Client: Which surface does my nanobody cover? Its target is a PTS EIIB type-4 domain-containing protein from Bacillota, possibly just one domain of it.

The target sequence is: MSLNLVRVDDRLIHGQVLLMWTKVRQGDAIILLVDDELANDPFLKEVFINAGNGLGKKVYIFTVEQAIEKVPKAISGKKKYYLISKKIEQLYLLKKKGVDFGKEIIFGTASKAEGTEKVYNNVYLSPNDMKYCEYLNAQGIDIQFKLIPDEKGLTFKEVQSNYKGG

The starting nanobody is: QVQLVESGGGLVQAGGSLRLSCAASGLTFTLGVMGWFRQAPGKEREFVAAINLKGSPIYADSVKGRFTISRDNSKNTQYLQMNSLKPEDTAVYYCAAVPALPGSYGYDDLYWGQGTQVTVSS

Backbone model:
């Protein structure tokens, strides 16, 4: 379909990592799901647009509210997109609003914060993050925790079985 | 150690002009997007202007038509020409930059200068 990579990365465009994914997944453009603060920051938006241009890809920056309309339109077109969210919650919210973004999420990074537990290299999840993942998995979405294409990573079932709670 | 150093600030009467410079040193990489922010007392820092590696600028609405950003990549230096200055332009001006090459482009990868004061008297 038109989304060849759906990824969570709290750095959004992690240049060397994303470059590796471009070698195994075709993508013409990148959709970033961001919070309101970044969506209203002209300088940081230019930084991400410039980063995408360095990869030969146009960058679109949306809040969840904008993405409810924009992502379905992108999927119906001819271009192949990467969809990269800053947080798993944003993909949960899209799914709750009936947006179909496919059956696979690559969970790359989530930074340590109060109340989070490390579940994989560079991935710290709160109890709420776990609930979002549980919901998405129950909708038939396979969540794979890995940074780069060639690593084995963990499945959500493996993360879930080891999670002790925040 | 990467350093960004601003210069060119000062006191000027309304309607006047100033030219700010920001020189980068200690680089082992090429700078990508460069820009200027400002912060007035008691206010949040706000965006002023940015310029990408190809020299394409963007401006905040409040300065568009009065300010011009440019860059000299051979000197790793950016400039902000500020014309038709108004008292509301009074602020500390900070330069900012990010690396050009893919690596760790993200929300927190900005380099900042220490700031230069611009004061516009009525």
């Amino acid at each position: 379909m038109s989304l060849n990579l759906v990824r969570v990365d709290d750095r959004l465009i992690h240049g060397q990592v994303l470059l590796m994914w471009t070698k195994v997944r075709q993508g013409d453009a990148i959709i970033l799901l961001v919070d309101d603060e970044l969506a209203n920051d002209p300088f940081l938006k230019e930084v991400f647009i410039n980063a995408g241009n360095g990869l030969g890809k146009k960058v679109y920056i949306f809040t969840v509210e904008q993405a409810i309309e924009k992502v379905p339109k992108a999927i119906s077109g001819k271009k192949k997109y990467y969809l990269i969210s800053k947080k798993i919650e944003q993909l949960y919210l899209l799914k709750k609003k009936g947006v179909d973004f496919g059956k696979e999420i690559i969970f790359g990074t989530a930074s340590k914060a109060e109340g989070t537990e490390k579940v994989y290299n560079n991935v710290y999840l709160s109890p709420n993050d776990m609930k979002y993942c549980e919901y998405l998995n129950a909708q038939g979405i396979d969540i794979q925790f890995k940074l780069i294409p060639d690593e084995k990573g963990l499945t959500f079932k493996e993360v879930q079985s080891n999670y002790k709670g925040g | 150690q990467v350093q960004l150093v601003e210069s060119g600030g000062g006191l000027v009467q309304a309607g006047g002009s100033l030219r700010l410079s920001c020189a980068a040193s200690g680089l082992t990489f090429t700078l990508g997007v460069m820009g200027w922010f400002r912060q007035a007392p008691g206010k949040e820092r706000e965006f002023v202007a940015a310029i990408n590696l190809k020299g394409s600028p963007i401006y905040a609405d409040s300065v568009k038509g009065r300010f011009t950003i440019s860059r000299d990549n051979s000197k790793n230096t950016q400039y902000l020409q500020m014309n038709s200055l108004k008292p509301e332009d009074t602020a500390v001006y900070y330069c900012a930059a990010v690396p050009a090459l893919p690596g760790s482009y993200g929300y927190d990868d900005l380099y900042w200068g220490q700031g230069t004061q611009v004061t516009v008297s009525s």

Consultant: It covers a largely helical patch, where the target's hydrophobic F43, L44 and V47 sit beside polar E46 and N50, with R11 on a nearby loop. Numbering is sequential along each chain, without an antibody scheme. Every structure and outcome here is computed, and none has experimental support.

Client: What does G35Q do in the binder's CDR1?

Consultant: It is predicted to be strongly deleterious. The glycine only grazes the target's F43, and with glutamine there is no reliable bound model. The missing side chain probably leaves room that the target's ring needs.

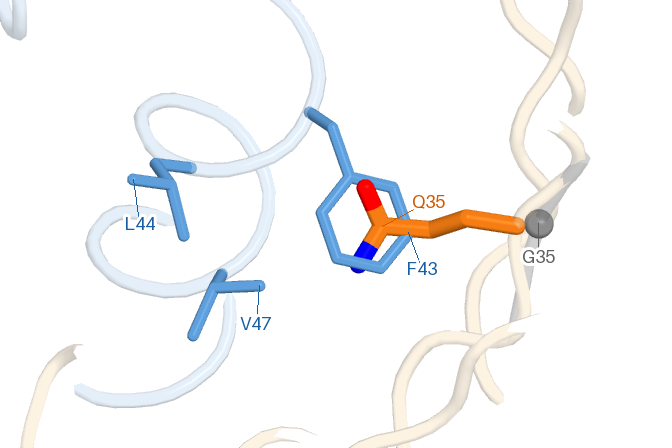
G35Q, laid onto the earlier pose near target F43, L44 and V47, with the old residue gray, the new one orange and target residues blue. These views use one predicted model apiece and draw its polar contacts as dashes; some don't hold up in repeat predictions, and the text doesn't count them.

Client: And G32S, in the same loop?

Consultant: Predicted binding is weaker than for the starting design. Binder G32 lightly touches the target's N50, whereas the serine candidate has no trustworthy placement. A hydroxyl might seem a good partner for asparagine, but it may fit poorly here or disturb the loop.

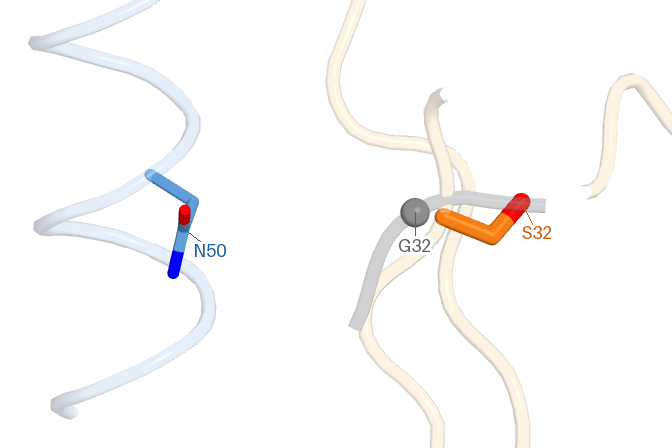
G32S beside the target's N50.

Client: How about G35K together with S104R in CDR3?

Consultant: That pair is expected to reduce affinity sharply. Binder S104 starts with a hydrogen bond to the target's R11, G35 lies by its F43, and afterwards the pose is uncertain. Lysine could crowd the ring and arginine could repel R11, but their effects cannot be separated.

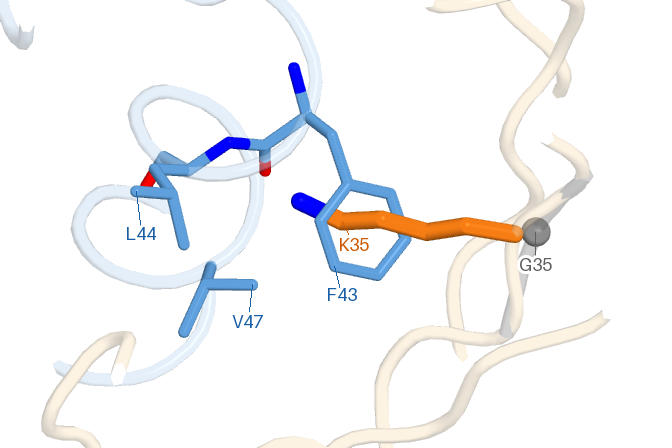
G35K, superimposed on the earlier pose, with target F43, L44 and V47.

Client: What about G35V, plus A50N in CDR2 and G103A and G106Y in CDR3?

Consultant: This candidate is far inferior by the score and has no dependable pose. Originally, binder G35 and A50 adjoin the target's F43, G103 skims its H14, G15 and Q16, and G106 skims its R11, I13 and F48. Every substitution adds bulk, so crowding is plausible, though none can be singled out.

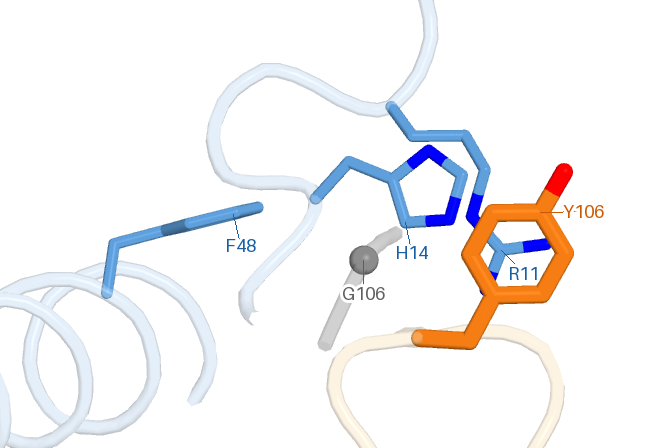
G106Y, placed on the earlier pose, with target R11, H14 and F48.

Client: Could G35F alone suit the neighboring aromatic ring?

Consultant: The modelled interaction gets much weaker. Glycine's slight contact with the target's F43 gives way to an unresolved pose. Polar and aromatic replacements both fare badly on their own, which suggests that space matters more than chemistry at binder position 35.

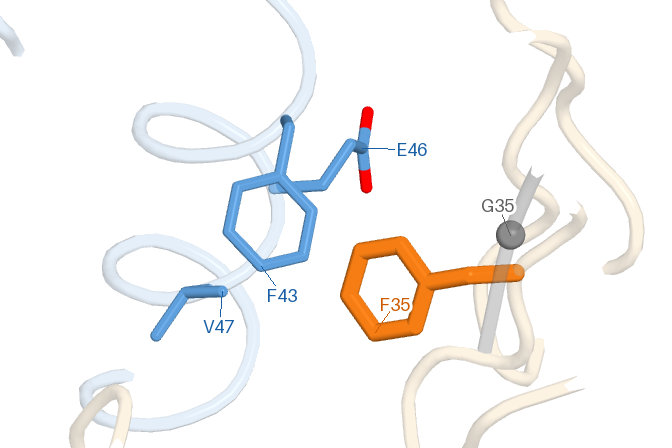
G35F with the target's F43, E46 and V47.

Client: What happens with N52R in CDR2?

Consultant: It is predicted to be beneficial and becomes the incumbent. Asparagine hardly reaches the target's E46 and N50. Arginine lies against E46, I49 and N50 and forms a salt bridge with E46, while the backbone of binder L53 gains a hydrogen bond to N50. A long, positive side chain appears well suited to this acidic spot.

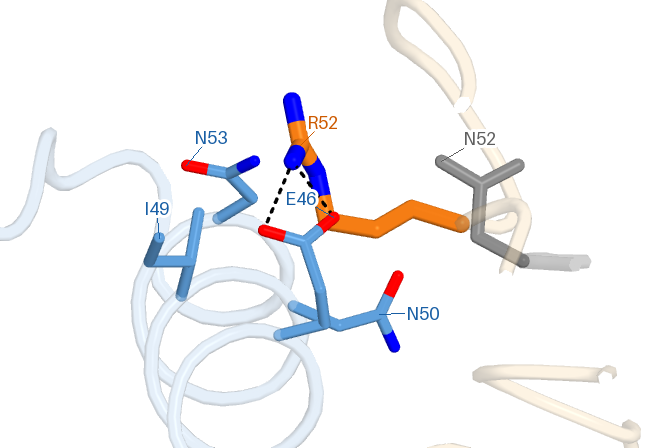
N52R with target E46, I49, N50 and N53.

Client: On that background, what does V33T do in CDR1?

Consultant: It is predicted to be neutral, so the incumbent keeps valine. Valine rests against the target's F43, E46, V47 and N50. The similarly shaped threonine loses the N50 packing but hydrogen-bonds to the backbone of E46, and those changes may roughly cancel.

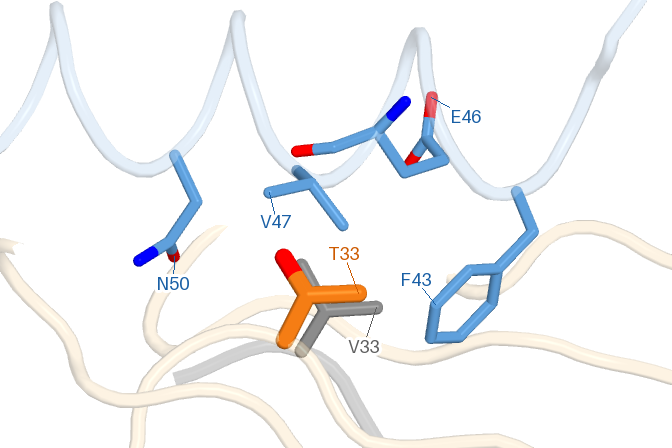
V33T among target F43, E46, V47 and N50.

Client: Suppose R52N is combined with I58V, also in CDR2?

Consultant: Predicted binding is weaker than the incumbent's. Returning to asparagine removes the salt bridge to the target's E46, most of the nearby packing, and binder L53's backbone bond to N50. Valine at 58 keeps isoleucine's contact with E46 but misses the target's P42. Given the earlier gain from arginine, its loss is the likelier cause.

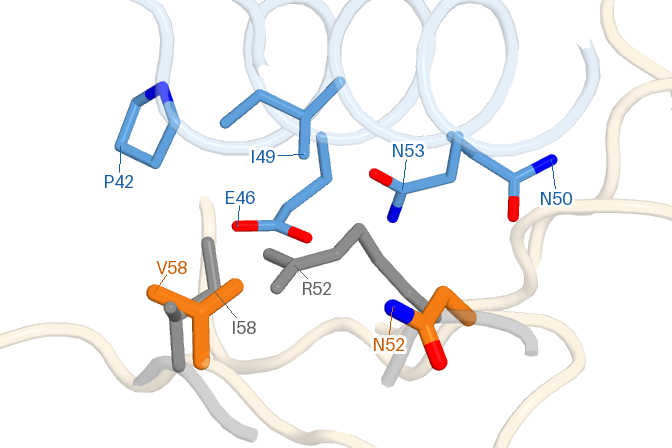
R52N and I58V with target P42, E46, I49, N50 and N53.

Client: And I58V with A100G in CDR3, keeping the arginine?

Consultant: The modelled interaction gets stronger, and both substitutions enter the incumbent. Binder V58 again retains the target's E46 and gives up P42. Where alanine brushes the target's N50, glycine brushes A51 too, and the backbone of binder G103 gains a hydrogen bond to R11. Glycine may let CDR3 settle differently, but neither substitution earns the credit alone.

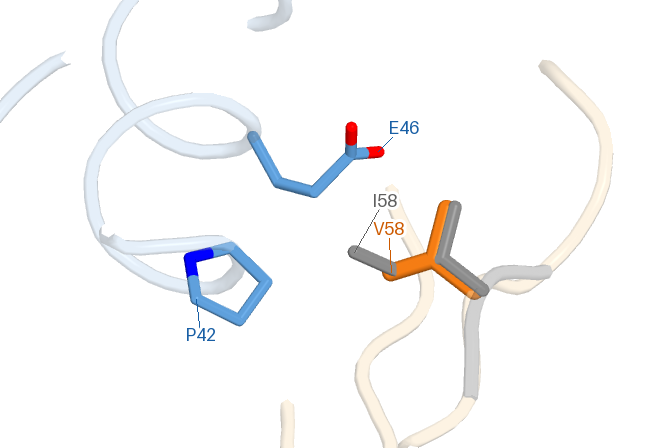
I58V beside target P42 and E46.

Client: How does G32H fare with L110E in CDR3?

Consultant: Together they are expected to reduce affinity greatly. In the incumbent, binder G32 sits lightly by the target's N50 and L110 leans on its F43, but this candidate cannot be placed with confidence. Histidine may be too bulky, and glutamate brings negative charge to a hydrophobic patch near the target's D41. Either could be responsible.

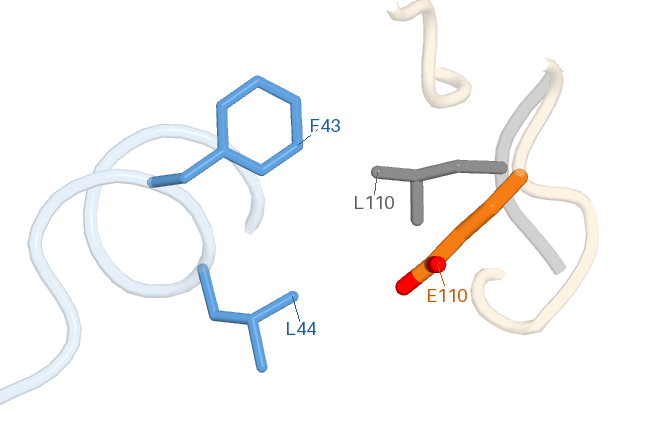
L110E, overlaid on the earlier pose, with target F43 and L44.

Client: What of G32D with the CDR3 substitutions G100N, G103E and Y105F?

Consultant: The set is predicted to be highly deleterious, leaving no credible pose. In the incumbent, binder G32 and G100 lie by the target's N50, and G103 bonds to R11 through its backbone. Binder Y105 contacts the target's R11, I13, V47 and F48 and hydrogen-bonds to the I13 backbone. Phenylalanine lacks tyrosine's hydroxyl, and replacing the glycines could restrict the loops, so the cause remains open.

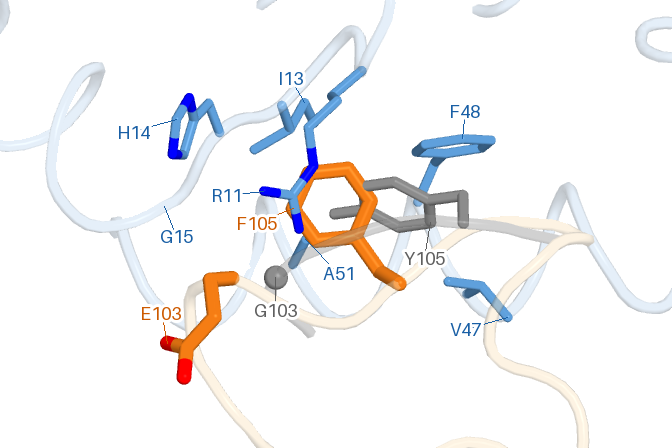
Y105F and G103E with target R11, I13, H14, G15, V47, F48 and A51.

Client: What if L31F in CDR1 accompanies R52N, L101I and Y107K?

Consultant: Predicted binding is much weaker. The pose shifts, and R52N again forfeits the salt bridge with the target's E46. In CDR3, lysine at 107 keeps tyrosine's contact with the target's L44 but loses its packing and hydrogen bond with D41. Binder G103 also loses the target's R11, and Y105 leaves F48. Position 31 has no consistent contact either way, and 101 merely trades glancing ones, so the losses at 52 and 107 seem more relevant.

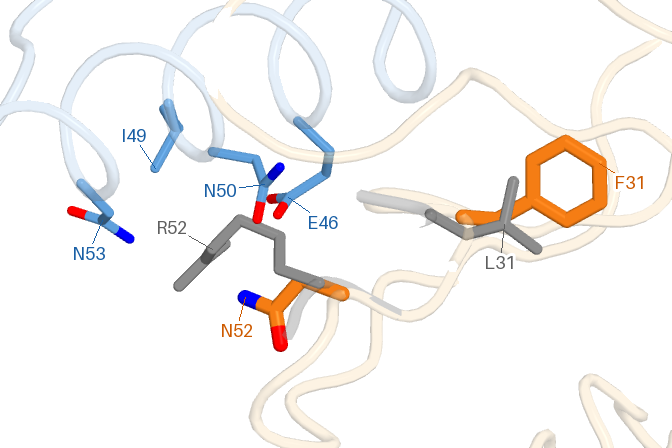
R52N and L31F with target E46, I49, N50 and N53.

Client: How about G32A with L101G, D108G and L110R in CDR3?

Consultant: This candidate is expected to enhance affinity and takes over as the incumbent. Arginine at 110 preserves leucine's packing against the target's F43 and adds a salt bridge to D41. Binder A32, like glycine, only grazes the target's N50. Position 101 loses its faint contacts, and 108 has no steady ones before or after.

The pose also moves. Binder L31 gains a backbone hydrogen bond to the target's N50, A96 meets F43, and Y105 moves off F48 and onto G15. The hydrogen bonds from binder G103 to R11 and Y107 to D41 disappear. The salt bridge is an attractive explanation, but the substitutions arrive together.

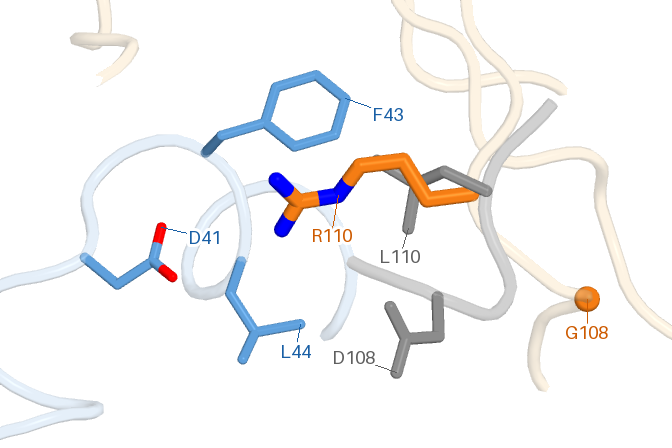
L110R and D108G with target D41, F43 and L44.

Client: What follows from A32V with A97T, V98E and S104T in CDR3?

Consultant: The result is inferior to the incumbent by the score. Binder V98 contacts the target's F43 and V47, while glutamate keeps only V47. The pose shifts, taking binder A96 off F43 and Y105 off the target's G15 and L19. The other substituted positions touch only lightly before and after. Charge on a hydrophobic patch is a plausible cause, though it is not isolated.

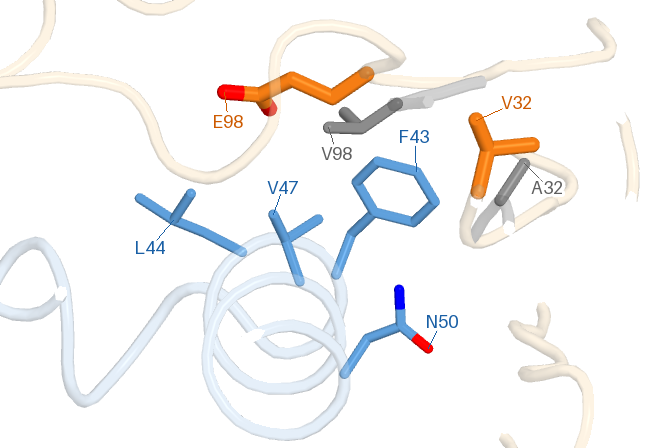
V98E and A32V with target F43, L44, V47 and N50.

Client: And P102N with Y107D, both in CDR3?

Consultant: The modelled interaction gets weaker. Binder P102 has a backbone hydrogen bond to the target's Q16, whereas asparagine makes no lasting contact. Binder Y107, in the incumbent's pose, rests on the target's V47 and F48 and hydrogen-bonds to the R11 backbone, but aspartate just brushes L44. Binder Y105 also loses the target's G15, L19 and L55, suggesting that the loop loosens more widely.

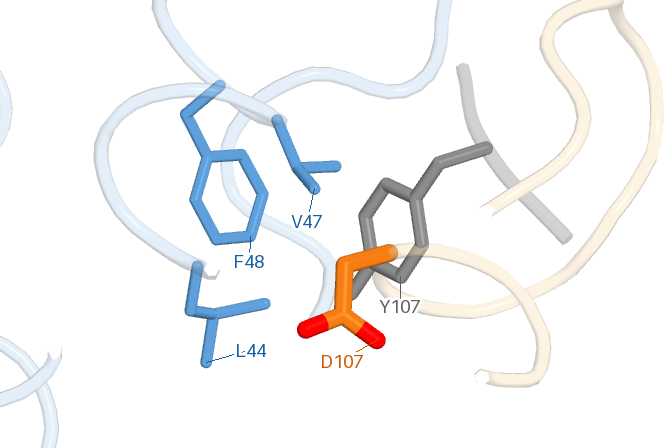
Y107D with target L44, V47 and F48, the old binder laid onto the new pose.

Client: What does Y107S do by itself?

Consultant: It is predicted to be deleterious. Serine holds no steady contact, so the packing on the target's V47 and F48 and the bond to its R11 backbone are gone. Binder Y105 also slips off the target's L19. A hydroxyl alone seems insufficient without the ring that provides reach and hydrophobic surface.

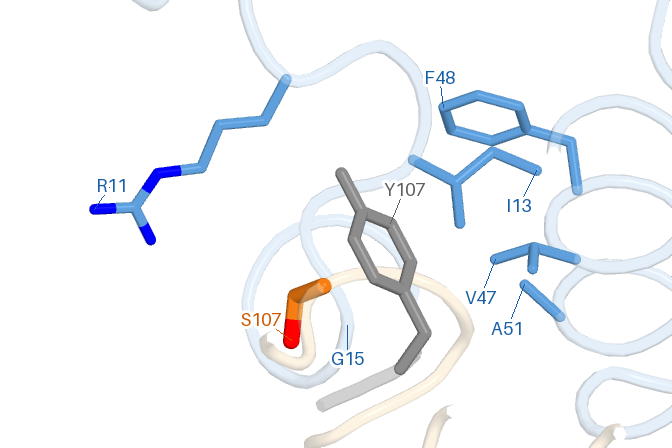
Y107S with target R11, I13, G15, V47, F48 and A51.

Client: Which design is best overall?

Consultant: The incumbent carrying G32A, N52R, I58V, A100G, L101G, D108G and L110R. Its predicted binding is far stronger than the starting design's, and its interface is modelled confidently.

Its sequence is: QVQLVESGGGLVQAGGSLRLSCAASGLTFTLAVMGWFRQAPGKEREFVAAIRLKGSPVYADSVKGRFTISRDNSKNTQYLQMNSLKPEDTAVYYCAAVPGGPGSYGYGDRYWGQGTQVTVSS

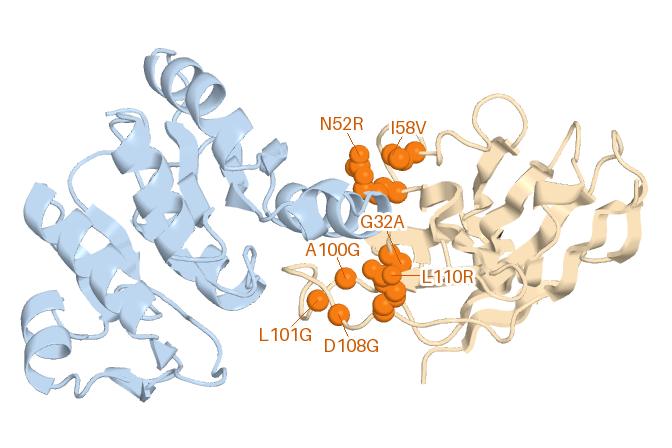
The final complex, with the target pale blue, the binder pale orange and side chains that differ from the start as orange spheres.

Client: So what does this target want from a binder?

Consultant: The predictions favor a mostly hydrophobic cradle for the target's F43, built from binder V33, A50, A96 and V98 with framework F37 and F47. Threonine is tolerated at 33. They favor arginines at the acidic edges, with binder R52 meeting the target's E46 and, on less direct evidence, R110 meeting D41. In CDR3, they favor tyrosine at 107 against the target's V47 and F48, while Y105 covers its G15, L19 and L55. Backbone hydrogen bonds from binder L31 to the target's N50 and from P102 to Q16 complete the interface.

On the binder, the predictions argue against replacing G35, going beyond glycine or alanine at 32, or shortening the side chains at 52 and 107. Acidic residues at 98, 107 and 110 also look best avoided, although each appears only alongside other substitutions.